The target is a coenzyme Q-binding protein COQ10 START domain-containing protein from Polyporaceae.

Target sequence: MSSNAKSNLPPPSRAGVVIFYVTSDIDAPIEKVWVALTDFEKYPEWTIFVSDKAKNKLEDQMPTKGKYVYEETHMPPTMDDTVQRGSTVEEIIHFDDVTHRLAWRGVWPSWFLQDERWQVLSTTEDGRTLYESREVFGGIGAYLIKWFYHSKLMECFVTNAEALKSRCERQ

Starting nanobody (both chains are numbered sequentially): QVQLVESGGGLVQAGGSLRLSCAASGITFSVNVLAWYRQDPGKQRALVARIFYDGIANYDDSVKGRFTISRDNAKNTVHLQMNSLKPEDTAVYYCNAEGPLGLWQYWGQGTQVTVSS

Every structure and outcome here is a computed prediction, and none has been tested experimentally.

## Design 1: I56F and N58K

Together, I56F and N58K in CDR2 seemed to do little for predicted binding. I56 had rested against target Y70, whereas F56 found no steady partner. N58 had only grazed target D52 and Y70, while K58 lay against both and formed a salt bridge with D52. The gains and losses may have cancelled, and the starting nanobody remained the incumbent.

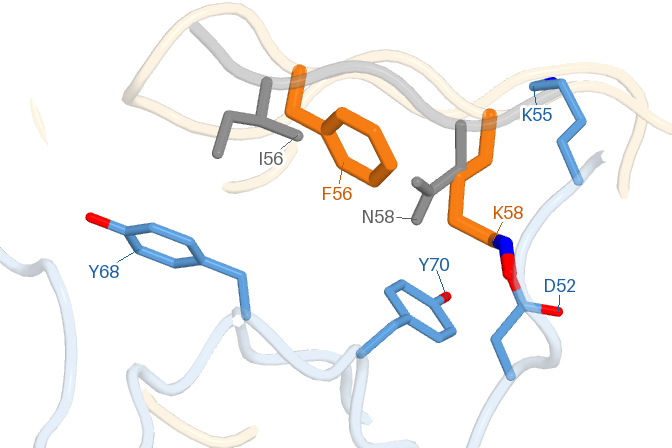
N58K and I56F near target D52, K55, Y68 and Y70, with old side chains gray, new ones orange and target residues blue. Throughout, dashed lines are the polar contacts of just the one model drawn; some don't hold up in repeat predictions, and the text doesn't count them.

## Design 2: Y53D and G102S

The predicted outcome for Y53D with G102S, relative to the incumbent, was a loss. Y53 in CDR2 had leaned on the target's V107–W108–P109 loop, and G102 in CDR3 had skimmed target M75, Q84, G86 and S87. The variant could not be placed reliably. A charge beside that nonpolar loop or crowding at 102 could have been responsible.

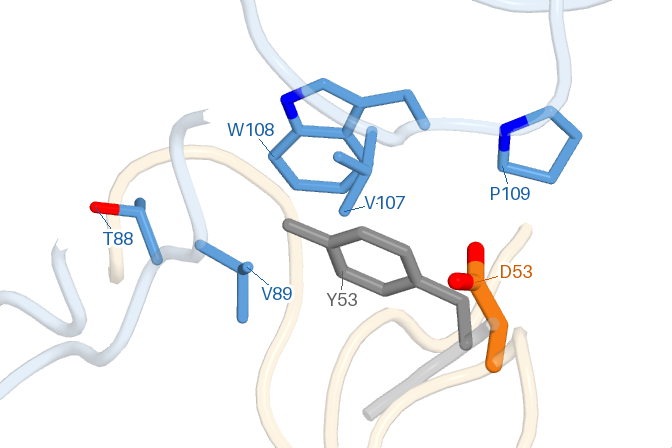
Y53D, overlaid on the earlier pose, with target V107, W108 and P109.

## Design 3: F52D

F52D rendered the nanobody a weaker predicted binder, with no trustworthy pose. In CDR2, F52 had covered target strand residues Y70, S87, T88 and V89. Aspartate probably offered too little surface there, and its charge would be costly to bury.

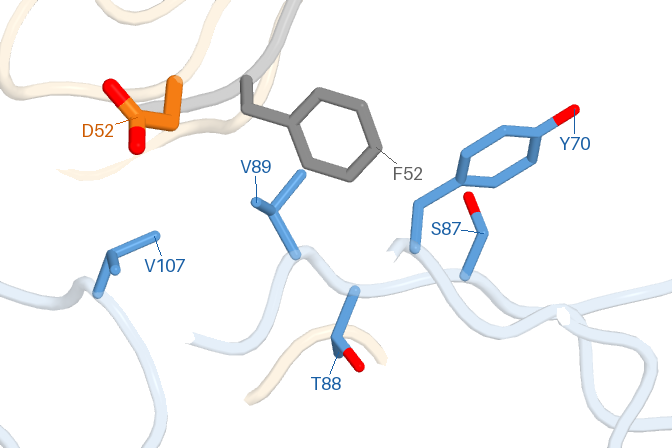
F52D with target Y70, S87, T88 and V89.

## Design 4: V31T

V31T in CDR1 was roughly neutral for predicted binding and was not kept. Valine had touched target P109, W111 and F112. Threonine retained only W111, and the binder's L101 and L103 also shed some contacts. The similar shape may have made the hydroxyl tolerable.

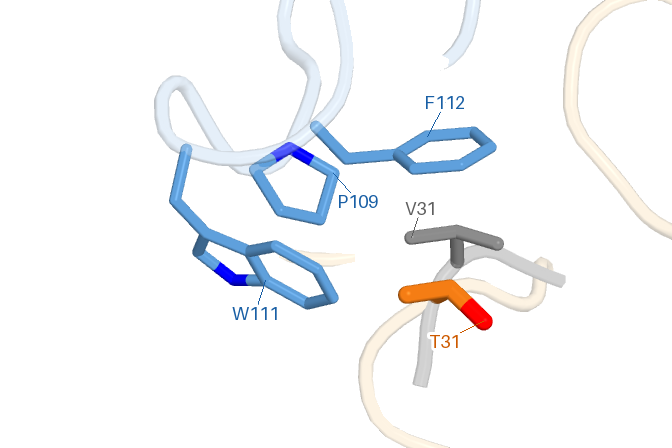
V31T with target P109, W111 and F112.

## Design 5: G99D

The G99D mutation seemed to hurt predicted binding and left the pose uncertain. G99 had merely brushed target W108, so lost contacts explained little. CDR3 may have depended on glycine's small size or backbone freedom.

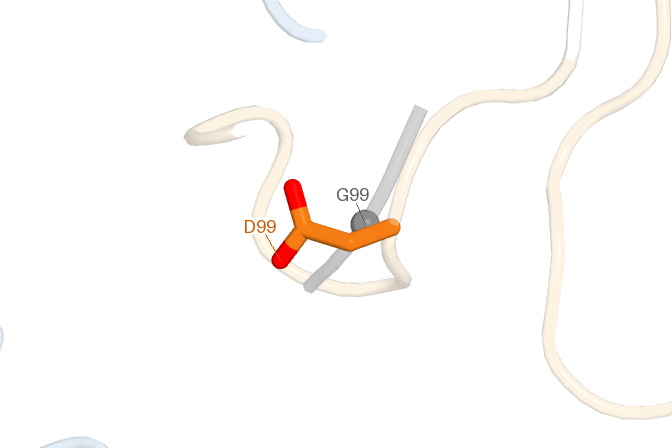
G99D, with no target residue near enough to draw.

## Design 6: V31I and L101G

Against the incumbent, V31I with L101G came out as a predicted loss, without a dependable pose. V31 had sat against the target's W111 loop, and L101 in CDR3 had reached target T88, F137 and L153. Removing that hydrophobic side chain was a plausible cause, though the bulkier I31 could have contributed.

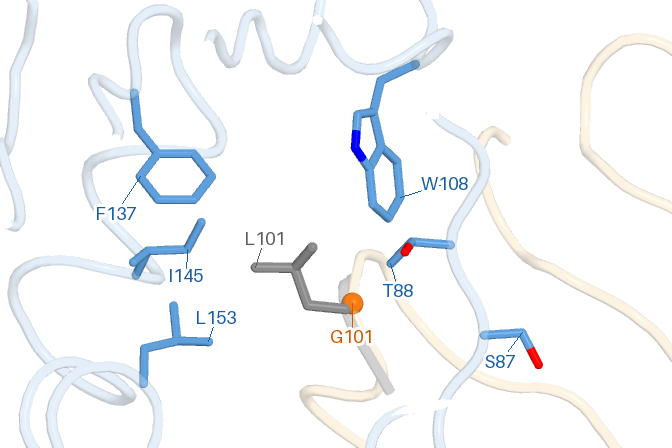
L101G, overlaid on the earlier pose, with target T88, F137 and L153.

## Design 7: Y53H and G102L

Y53H and G102L made the nanobody a less potent binder in the prediction, and no convincing complex emerged. Histidine offered a smaller, more polar ring to target V107–P109, while leucine added bulk where glycine had passed close to target G86 and S87. As in design 2, the two positions could not be disentangled.

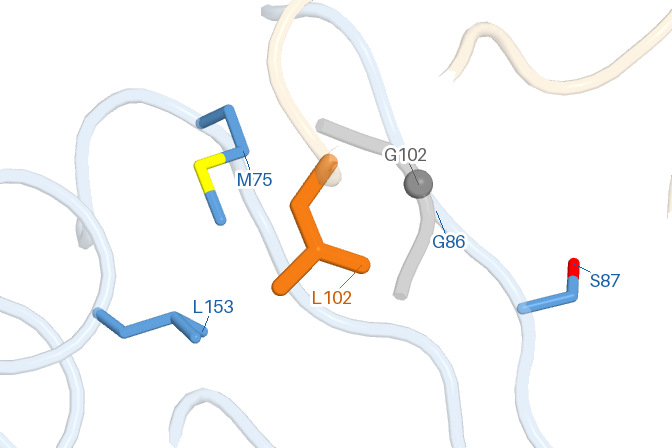
G102L, overlaid on the earlier pose, with target M75, G86, S87 and L153.

## Design 8: S30E and L101Y

S30E with L101Y was favorable for predicted binding, and this design became the incumbent. In CDR1, S30 had hardly reached target W111, but E30 lay against it and made a hydrogen bond. Y101 kept leucine's contacts with target F137 and L153, exchanged T88 for W108, and hydrogen-bonded to D115 and E135. Tyrosine appeared suited to a hydrophobic site bordered by acids, although either mutation could have driven the gain.

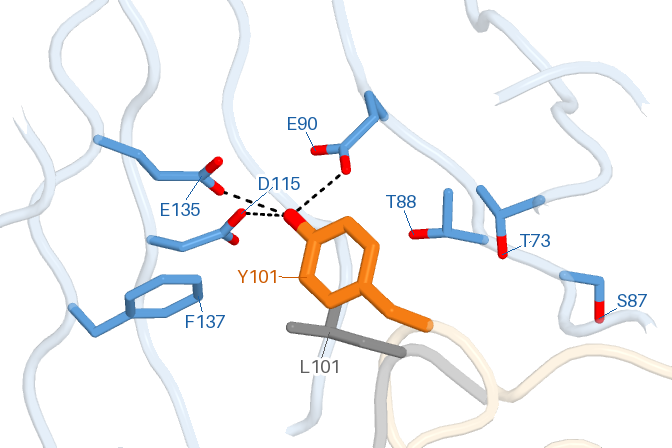
L101Y with target T88, D115, E135 and F137.

## Design 9: Y53R and Y101F

Y53R and Y101F together seemed to hurt predicted binding severely, leaving no reliable pose. Arginine brought a long, charged side chain to target W108 and P109, where Y53 had rested. Phenylalanine lacked the hydroxyl that could bond to target D115 and E135. Either change might have explained the drop.

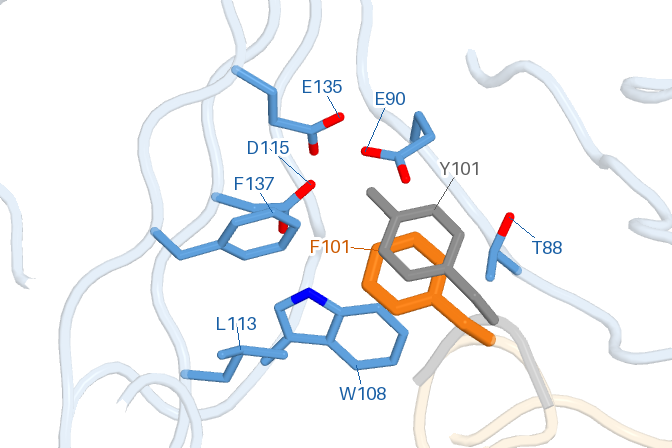
Y101F with target W108, D115, E135 and F137.

## Design 10: L34M

The predicted result for L34M in CDR1 was a gain over the incumbent, and it was carried forward. Neither leucine nor methionine steadily touched the target. Nearby, the binder's T28 gained target W111 and V33 gained W108, while its R50 formed a salt bridge with target D52 and its E30 lost the hydrogen bond to W111. The effect was presumably indirect, perhaps a resettling of CDR1.

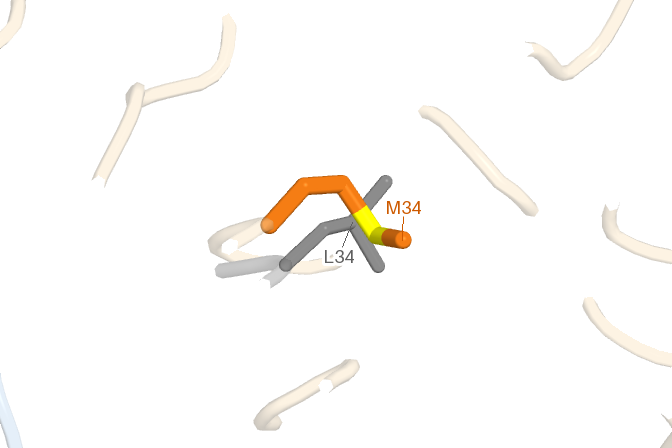
L34M, with no target residue close enough to show.

## Design 11: D54N and N58Y

D54N and N58Y in CDR2 rendered the nanobody a stronger predicted binder, and both were kept. N54 preserved aspartate's contact with target V107 without the charge. Y58 settled against target Y70, which asparagine had only grazed. The binder's R50 traded its salt bridge for a hydrogen bond to Y70, I56 left Y70, and Y101 gained target M75 and I145. Either the neutral amide or the added ring may have helped.

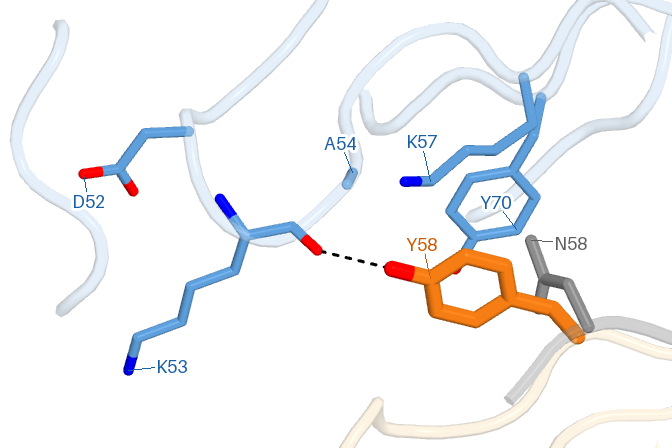
N58Y with target D52, K57 and Y70.

## Design 12: Y53T

Y53T was favorable for predicted binding and gave the next incumbent. By this stage Y53 touched only target P109. Threonine contacted both W108 and P109 and hydrogen-bonded to the backbone of V107. A short side chain bearing both a methyl and a hydroxyl apparently fitted this loop better than the large ring.

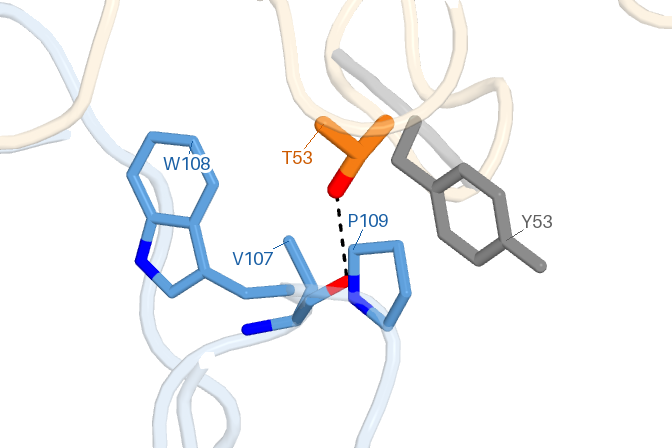
Y53T with target V107, W108 and P109.

## Design 13: V31R and G102T

V31R with G102T seemed to do considerable harm to predicted binding. R31 retained valine's contacts with target W111 and F112. The G102 backbone had hydrogen-bonded to target Q84 and Y149, but T102 only brushed them, and the binder's E98 lost its bond to the target S87 backbone. This suggested that a side chain at 102 displaced CDR3, consistent with designs 2 and 7, though none changed 102 alone.

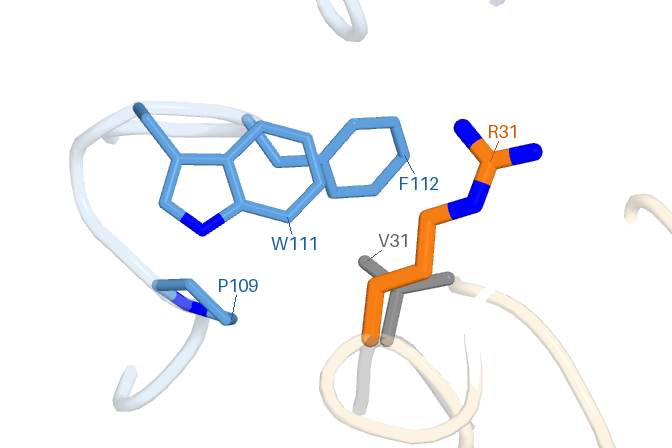
V31R with target P109, W111 and F112.

## Design 14: T53V and Y101N

Compared with the incumbent, T53V with Y101N was a large predicted loss. V53 touched target V107 and W108 but could not make threonine's hydrogen bond. Y101 had nestled among target T73, M75, F137 and helix residues I145, Y149 and L153, with its backbone bonded to Y149. N101 made only glancing contacts. Both changes removed interactions, and both may have cost something.

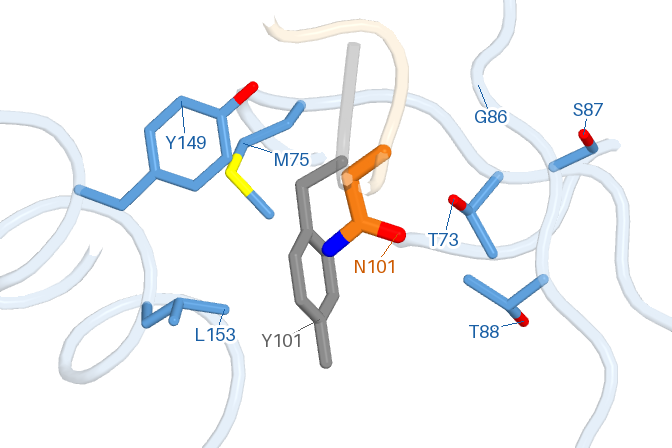
Y101N with target T73, M75, Y149 and L153.

## Design 15: E30D and G99N

E30D and G99N left the nanobody a far weaker predicted binder. The shorter D30 scarcely reached target W111, where E30 had rested. N99 brushed target Y149 instead of W108, while the binder's P100 lost target F112 and L113 and its E98 lost the S87 backbone bond. As with G99D, replacing glycine may have distorted CDR3, though D30 could have shared the blame.

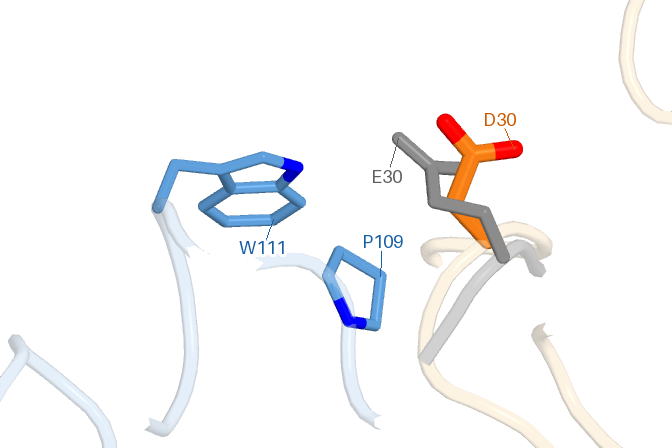
E30D with target P109 and W111.

## What the predictions favored

Design 12 was the best overall, combining S30E, L34M, Y53T, D54N, N58Y and L101Y. It had a confidently modelled interface and far better predicted binding than the start.

Final sequence: QVQLVESGGGLVQAGGSLRLSCAASGITFEVNVMAWYRQDPGKQRALVARIFTNGIAYYDDSVKGRFTISRDNAKNTVHLQMNSLKPEDTAVYYCNAEGPYGLWQYWGQGTQVTVSS

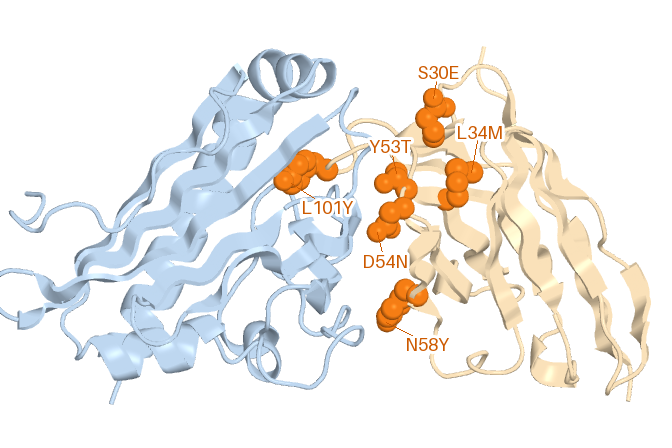
The final complex, with the target pale blue, the binder pale orange and mutated side chains as orange spheres.

The predictions favored a large hydrophobic side chain at binder position 101, with tyrosine the best tried, reaching toward target F137, Y149 and L153. Its early bonds to D115 and E135 did not persist. Around it, glycines at 99 and 102 appeared to let P100 meet target W108, F112 and L113, and let E98 bond to the S87 backbone.

In CDR2, the models preferred an aromatic F52 against the target's strands, beside R50's hydrogen bonds, and a small, hydroxyl-bearing T53 at the V107 backbone. N54 and Y58 were favored as a pair. In CDR1, E30 and V31 covered target W111, with threonine tolerated at 31, and M34 helped without touching the target.

The predictions argued against aspartate at 52 or 99. With less certainty, since these mutations came in pairs, they also disfavored a charge at 53, a small residue at 101 and any side chain at 102.